The surface this nanobody covered was built around a short strand on its target, an ethanolamine utilization protein from an unclassified member of the Bacillota. Helices lay on either side of that strand, and the nanobody reached across the area with its CDR2 and CDR3 loops. Every structure and every verdict on binding here came from prediction, and none from measurement.

The target's sequence was: MNIDMIVNEVIRRIKLMLNTHKGLIVIREKTDYSLLNILLLSMKDNGFIFDAVVISHQKEEIELDQGLMNITFLKEAELLDNLESIHKYEVIVLSNLNIIEIGKLTNLNIENKFLYLVYEALKEGKEVYGFSKDLDIKNNINLRSLTLKLCKALEDIGLKMIIGKNEFIKVDSSIVTIDRNVITLECVNTLVKGSLLVQKSAILTNAAKDYLSQNKIDILRR

The starting nanobody's sequence was: QVQLVESGGGLVQAGGSLRLSCAVSGRSVSSFAMGWFRQAPGKEREFVAGITSILGLTYVADSAKGRFTISRDNAKNSVYLQMDSLKPEDTALYYCAALTLNFLDPNLEPDEYDYWGQGTQVTVSS

Predicted starting complex, target first:
């Protein structure tokens, strides 16, 4: 490794630091990592770097995308006992938020340190994203209406909800990322199912589009 | 005041194409899940295509899959519906709609959407 390569890498890192935004990932039980990674990769493309903390009653197998790189993991107690440290984060991402926690937040029943973290982030005007399952209620219209009313109340105070289905993405519903500016048939012709994640500005050739459409592969843009 | 204004409708022969536009004012288009609905005479309003706010995921109803494409342009604060291989059965009044809550499946009942445009007529002749 010559000195010019080292200098260029240092300059690149300094430019990144000057234009970066910090986010905090709060990893909870029952996280859907496929959906979480879509959001996080999109934020990374917009200059975010992340710290992470695990706040879970269960041991979590962390499946964050390797493309996120350089995630600093904080200890739960270190964060929750010193909440002024969240001032450095512009964004808080809650990997899961259940109906009980939604109800407690809307009623300001801030009874534990996790809810207090969320409350303090909202009070300080930070962007807060929350993934949630079990909120797409189809068989009880009145319960659905009440639940969505609570979600709308949280949206009004800055908690942006991403409301999913009652189940994790199936194993055979894979998401493949292709980080090219131009997506040709040769880039995609090995895909047989699932979804393709591409950059917002990526250009797909007509042949690539035809192949993805014929194979019912959804195109996701980050 | 959030307002949605559709444009781009018209008369087209079967097999032709149209591009519908929905201009959003009052808030960023990226703050909404956006949907296109259509209503043929004597029928209920039905979902055609949608795009989620945060993740930008797109969905197309089975009747239009492979023929219609939804897209979003944040710089122009607009959503588009590209309609190709049009059939007489696609004749309808097409509505743009916006939803504050970000469901991962925007194929919801029309009464769950918060804001609606006035509609733009698409007529596909044989």
């Amino acid at each position: 490794m010559n000195i010019d390569m080292i200098v260029n890498e240092v300059i690149r890192r300094i430019k990144l630091m000057l234009n970066t935004h910090k986010g905090l990932i709060v990893i909870r039980e029952k996280t859907d990592y496929s959906l979480l990674n879509i959001l996080l990769l999109s934020m990374k493309d917009n200059g975010f770097i992340f710290d992470a903390v695990v706040i879970s009653h269960q041991k979590e197998e962390i499946e964050l995308d390797q493309g996120l790189m350089n995630i600093t993991f904080l200890k739960e107690a270190e964060l929750l006992d010193n909440l002024e440290s969240i001032h450095k984060y512009e964004v808080i991402v809650l990997s899961n938020l259940n109906i009980i926690e939604i109800g407690k937040l809307t009623n300001l029943n801030i009874e534990n340190k996790f809810l207090y973290l969320v409350y303090e982030a909202l009070k300080e005007g930070k962007e807060v994203y929350g993934f949630s399952k079990d909120l797409d209620i189809k068989n009880n219209i009145n319960l659905r209406s009440l639940t969505l009313k609570l979600c709308k109340a949280l949206e009004d105070i800055g908690l942006k909800m991403i409301i999913g289905k009652n189940e994790f993405i199936k194993v055979d519903s894979s998401i493949v990322t292709i980080d090219r500016n131009v997506i040709t048939l040769e880039c995609v012709n090995t895909l047989v199912k699932g979804s393709l994640l591409v950059q917002k500005s990526a250009i797909l050739t007509n042949a690539a589009k035809d192949y993805l459409s014929q194979n019912k592969i959804d195109i996701l843009r980050r | 005041q959030v307002q949605l204004v559709e444009s781009g409708g018209g008369l087209v022969q079967a097999g032709g194409s149209l591009r519908l536009s929905c201009a959003v004012s009052g808030r960023s288009v990226s703050s909404f899940a956006m949907g296109w609905f259509r209503q043929a005479p004597g029928k209920e309003r039905e979902f055609v295509a949608g795009i989620t706010s945060i993740l930008g995921l797109t969905y197309v109803a089975d009747s239009a899959k492979g023929r219609f494409t939804i897209s979003r342009d944040n710089a122009k604060n607009s959503v588009y519906l590209q309609m190709d291989s049009l059939k007489p059965e696609d004749t309808a009044l097409y509505y743009c709609a916006a939803l504050t809550l970000n469901f991962l499946d925007p194929n919801l009942e029309p009464d769950e959407y918060d804001y609606w445009g006035q509609g733009t007529q698409v007529t596909v002749s044989s």

Residues are numbered straight along each chain, rather than by an antibody convention. A script chose the swaps, and each variant was compared with the running best, which at first was the starting design.

We began in the binder's CDR2 with I54P. If tested, it would be expected to come out far behind the running best. The isoleucine had rested against Y129 and I162, both on target strands, and with proline there the complex could not be placed with confidence. Proline offers less nonpolar reach and restricts the backbone, and either could have unsettled the loop.

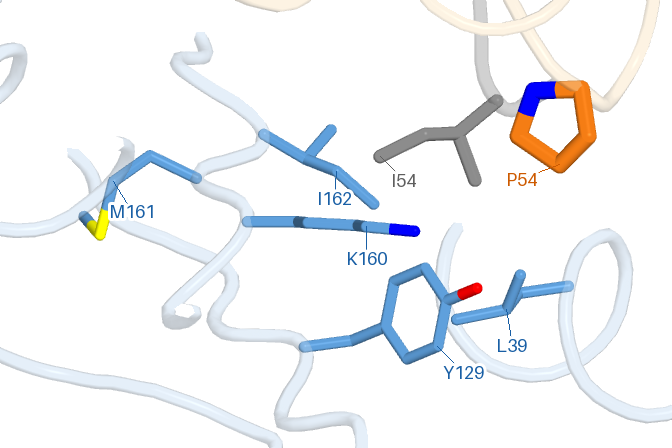
I54P laid onto the earlier design's pose near target Y129 and I162, with the old side chain gray, the new one orange and target residues blue. Each close-up shows one of several predicted models, with close polar atoms joined by dashes; the discussion ignores those that don't recur across predictions.

With L104Y, in CDR3, predicted affinity for the target was sharply reduced. The leucine had nestled among target L35, I162, I163 and G164, while its backbone hydrogen-bonded to the backbone of I163. Tyrosine gave no dependable model of the complex. A rigid ring tipped with a hydroxyl was probably more than that nonpolar space could hold.

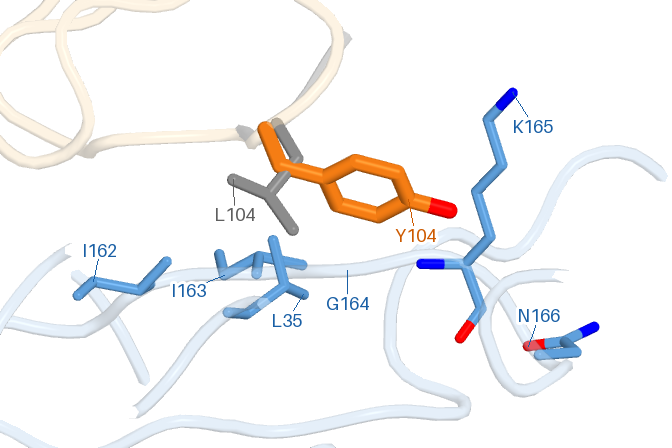
L104Y overlaid on the earlier design's pose, with target L35 and I162 through N166.

The L57N variant, modelled with the target, seemed a much weaker binder. The binder's L57 had lain against L220 on a target strand, a simple meeting of leucines. With asparagine, the prediction found no convincing placement. I would infer that a polar amide made a poor partner for L220, although no other substitution was tried here.

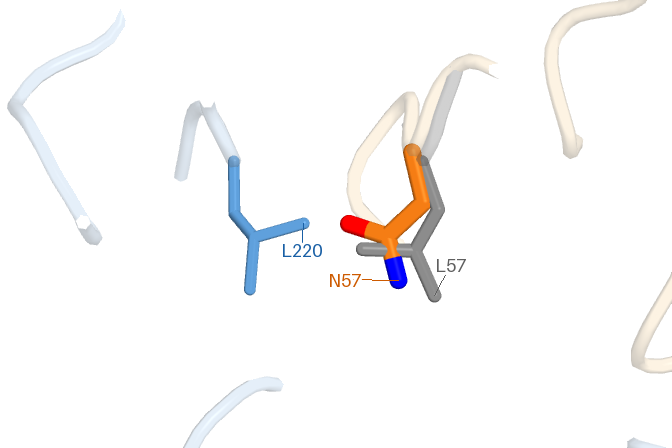
L57N superimposed on the earlier design's pose beside target L220.

The F103Y variant's computed affinity fell steeply. This CDR3 phenylalanine had touched target D136, L148 and I163, and adding just a hydroxyl left the binding position uncertain. A hydroxyl needs room, and a hydrogen-bond partner if it is buried, so one or the other may have been missing.

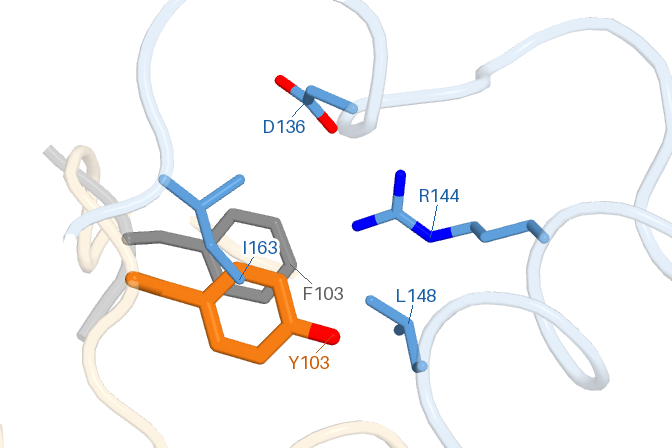
F103Y laid onto the earlier design's pose among target D136, R144, L148 and I163.

Put to the test, L101F should trail the running best by a wide margin, according to the prediction. The binder's L101 had sat against a target helix, meeting L148, C151 and K152. Phenylalanine kept the nonpolar character, yet no reliable arrangement emerged. That suggested a problem of size or shape, with a flat ring unable to settle where the leucine had.

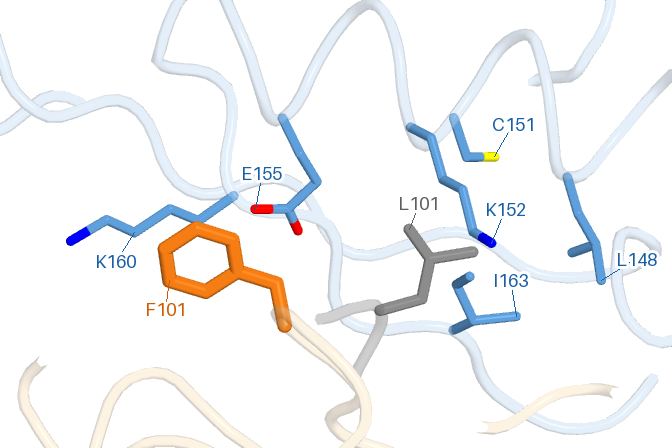
L101F overlaid on the earlier design's pose near target L148, C151 and K152.

After I54W, modelled affinity was greatly reduced. The isoleucine's contacts with target Y129 and I162 gave way to a complex too uncertain to interpret. Tryptophan has plenty of nonpolar surface, but it was probably too bulky here. Taken with the proline, it suggested that this position cared about shape.

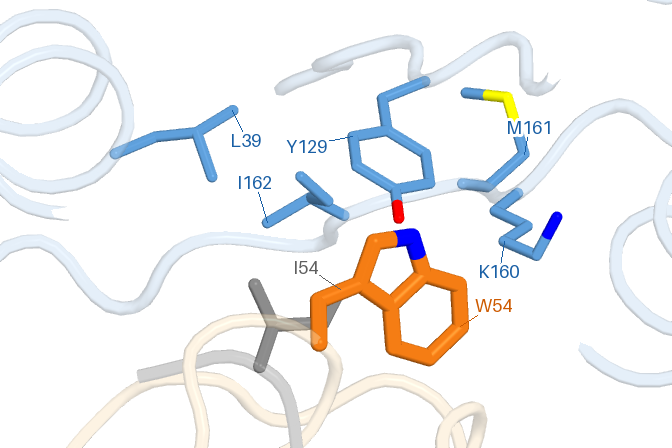
I54W shown with target L39, Y129, K160, M161 and I162.

In its model, the F103E variant looked like a far weaker binder. The swap removed the ring that had covered target L148 and I163 and put a negative charge near D136. R144 was close enough to imagine a salt bridge, but no trustworthy pose appeared. Both replacements at this position had added polarity, which plausibly sat badly against those nonpolar target residues.

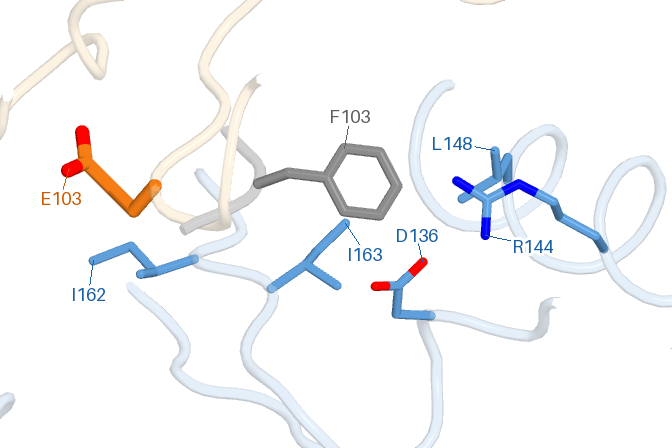
F103E superimposed on the earlier design's pose, with target D136, R144, L148 and I163.

The L55V variant's predicted affinity decreased plainly. In CDR2, the leucine had bridged I38 and L39 on a target helix and I162 on the strand. Valine kept only I38, and the nanobody shifted on the surface. Being a carbon shorter and branched closer to the backbone, it apparently could not span the same gap.

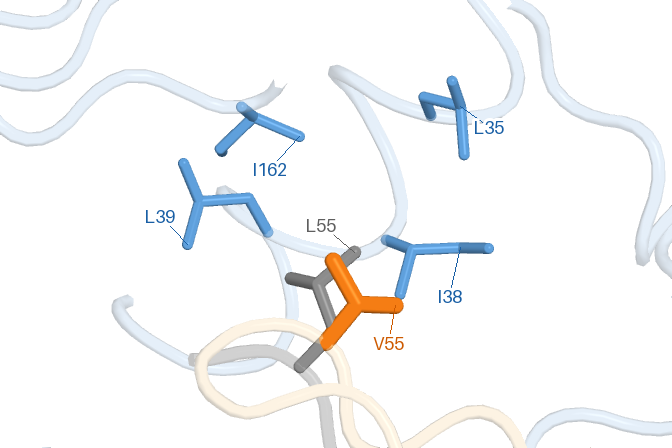
L55V shown with target L35, I38, L39 and I162.

Were I54Q tested, we would expect it to land well behind the running best. Glutamine put a flexible, polar side chain where isoleucine had met target Y129 and I162, and the model could not settle on a binding position. Alongside proline and tryptophan, this pointed to a need for both isoleucine's shape and its nonpolar character.

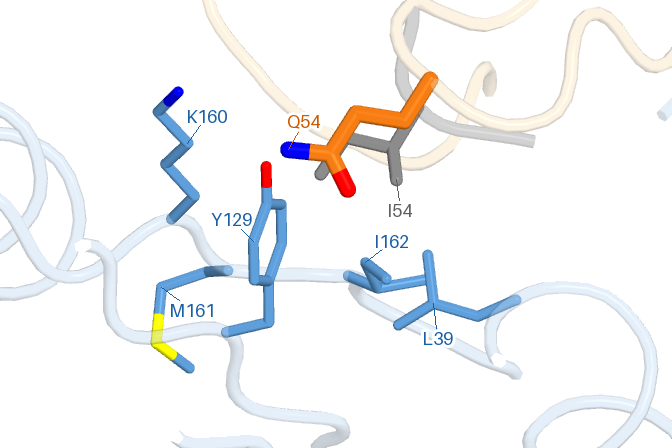
I54Q laid onto the earlier design's pose near target Y129, K160 and I162.

With G56H, predicted affinity improved, and this variant became the running best. The CDR2 glycine had only grazed target R221, and the histidine made similarly faint contact with S42, K200 and R221. The firmer gains came elsewhere: binder Y59 and D105 both came against target F168, and binder F103 reached R144. The histidine's own contacts hardly explained the result. It may have nudged the loop so that other residues seated better.

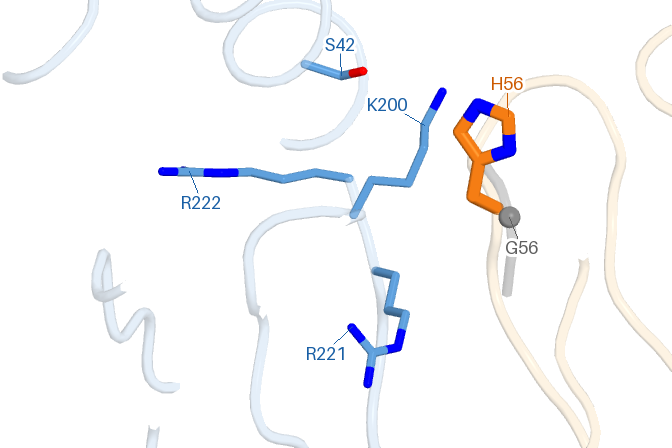
G56H shown with target S42, K200, R221 and R222.

Adding N102D gave what seemed, in the model, a stronger binder, and it was carried forward with G56H as the new running best. Before and after the swap, this CDR3 residue hydrogen-bonded through its backbone to the backbone of target I163. Elsewhere, a salt bridge between binder K65 and target D218 was lost. So the contacts did not account for the gain. A negative charge might suit a surface bearing several lysines and arginines, but that remained a guess.

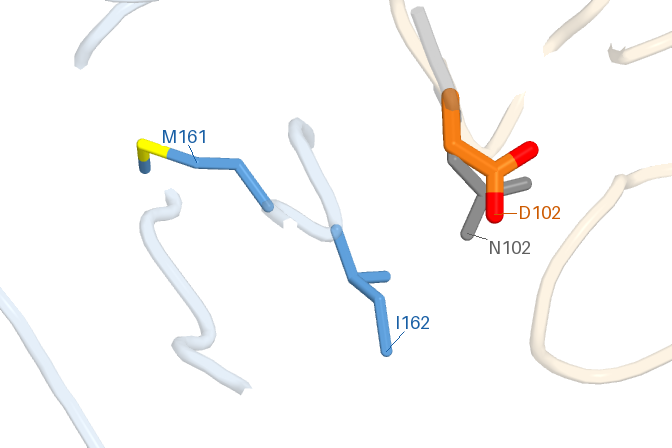
N102D shown beside target M161 and I162.

On that background, the L55N variant's computed affinity dropped heavily. The leucine's contacts with target I38, L39 and I162 were replaced by no arrangement we could trust. Asparagine is roughly leucine's shape, but its amide prefers water or hydrogen-bond partners, and those nonpolar side chains presumably offered nothing in return for burying it.

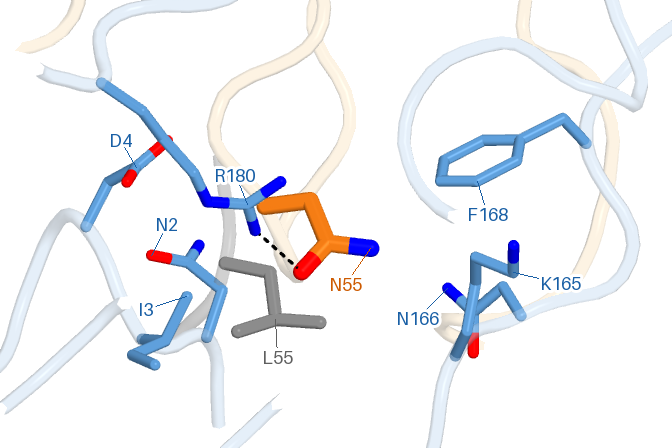
L55N shown with target residues including N2, I3, D4, K165 and F168.

L104F, if tested, would be predicted to finish far behind the running best. Phenylalanine held no consistent contact with the target, giving up both the leucine's seat by L35 and I162 and the backbone bond to I163. The nanobody shifted, and its I54 lost touch with target K160. Binder N107 and L108 picked up target R144, but binder D105 ended up near the like-charged target D136. Since this ring had no hydroxyl, bulk or shape now looked the likelier trouble with tyrosine too.

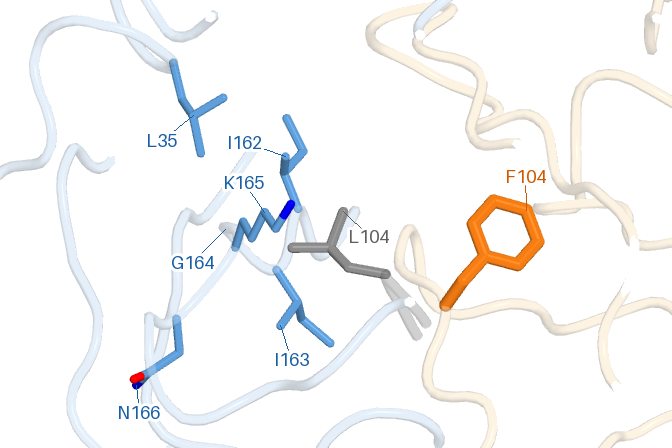
L104F shown with target L35 and I162 through N166.

Modelled affinity after L104R was also much reduced. Arginine brought a long, positively charged side chain to the space leucine had filled between target L35 and the I162 strand, and the binder's placement became unreliable. Like the rings, it was probably too large, with the added cost of burying a charge.

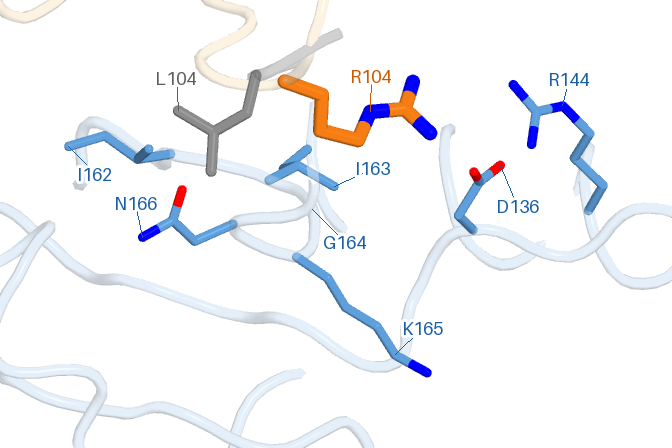
L104R overlaid on the earlier design's pose, with target D136, R144 and I162 through N166.

The L55S variant came out of the modelling as an apparently far weaker binder. Serine is small and polar, with little to offer target I38, L39 and I162 in the leucine's place, and no credible complex formed. Both polar replacements here had fared worse than valine had in its own comparison, which suggested that nonpolar contact was the first requirement.

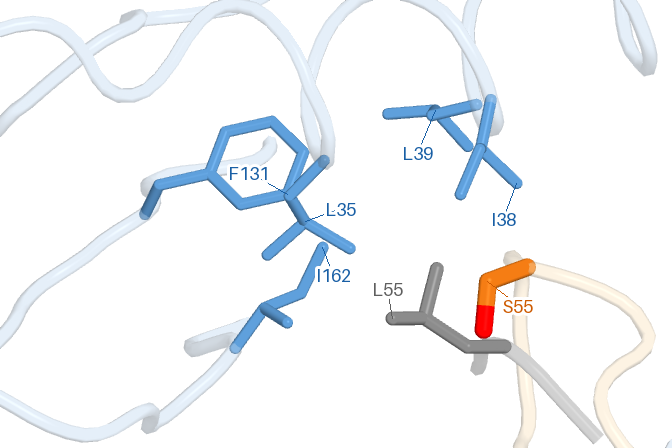
L55S shown with target L35, I38, L39, F131 and I162.

The L104I variant's predicted affinity was about maintained, and the running best kept its leucine. Isoleucine preserved the contacts with target L35, I163 and G164, along with the backbone hydrogen bond to I163, while trading I162 for K165. It seemed that a nonpolar side chain of the same size could branch differently here and still let the backbones pair.

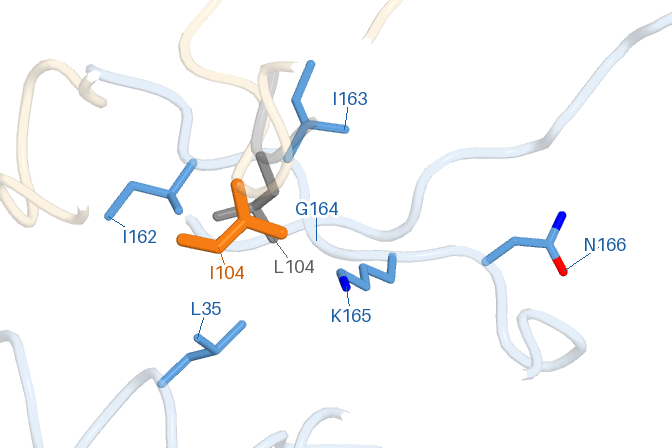
L104I shown with target L35 and I162 through N166.

In a test, L55I would be expected to fall plainly behind the running best. Isoleucine held on to target L39 but lost I38 and I162, and the return of the salt bridge from binder K65 to target D218 did not make up the difference. Like valine, isoleucine branches right next to the backbone. Leucine branches a carbon farther out, which may be what let it reach helix and strand together.

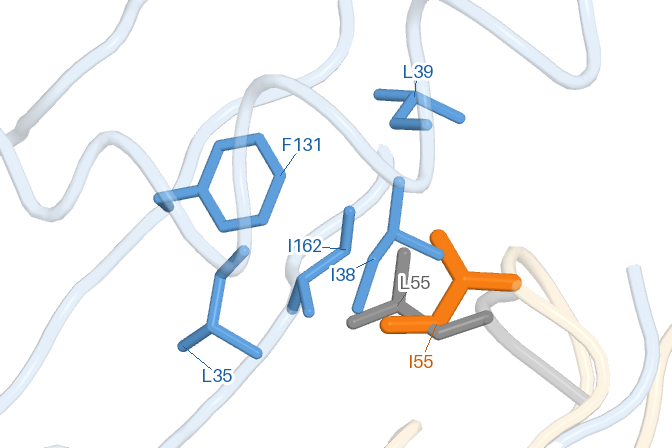
L55I shown with target L35, I38, L39, F131 and I162.

The best design overall was therefore G56H/N102D. It was predicted to bind far better than the starting nanobody, though its modelled interface carried only moderate confidence.

Its sequence was: QVQLVESGGGLVQAGGSLRLSCAVSGRSVSSFAMGWFRQAPGKEREFVAGITSILHLTYVADSAKGRFTISRDNAKNSVYLQMDSLKPEDTALYYCAALTLDFLDPNLEPDEYDYWGQGTQVTVSS

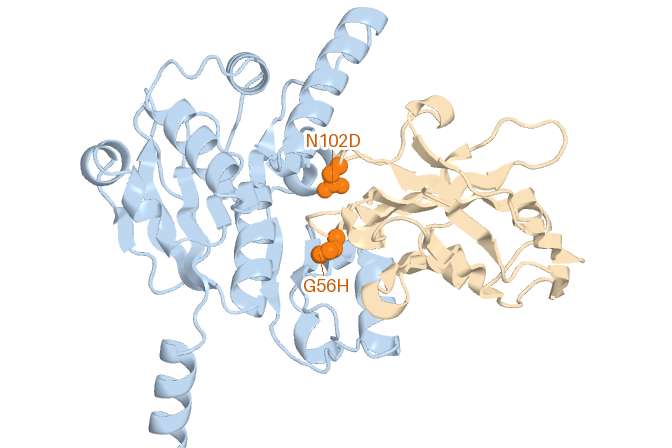
The whole final complex, with the target pale blue, the binder pale orange and the side chains of G56H/N102D as orange spheres.

So what did this target want from a binder? The predictions favored closely fitted nonpolar side chains around the strand carrying I162 and I163. In CDR2, that meant isoleucine at 54 against target Y129, K160 and I162, leucine at 55 spanning I38, L39 and I162, and leucine at 57 on L220. In CDR3, it meant leucine at 101 along the L148 helix, phenylalanine at 103 over L148 and I163, and leucine or isoleucine at 104 beside L35, with the backbones of 102 and 104 hydrogen-bonded to I163.

Around that core, the final model had binder Y59 and D105 against target F168, and salt bridges from binder E112 to target R144 and from binder D114 to target K152, though none of these positions was varied. The predicted gains came from histidine at 56 and aspartate at 102, where the original side chains had been doing little visible work. The predictions argued against aromatic rings at 54, 101 and 104, proline at 54, branching next to the backbone at 55, and added polarity or charge at 54, 55, 57, 103 and 104.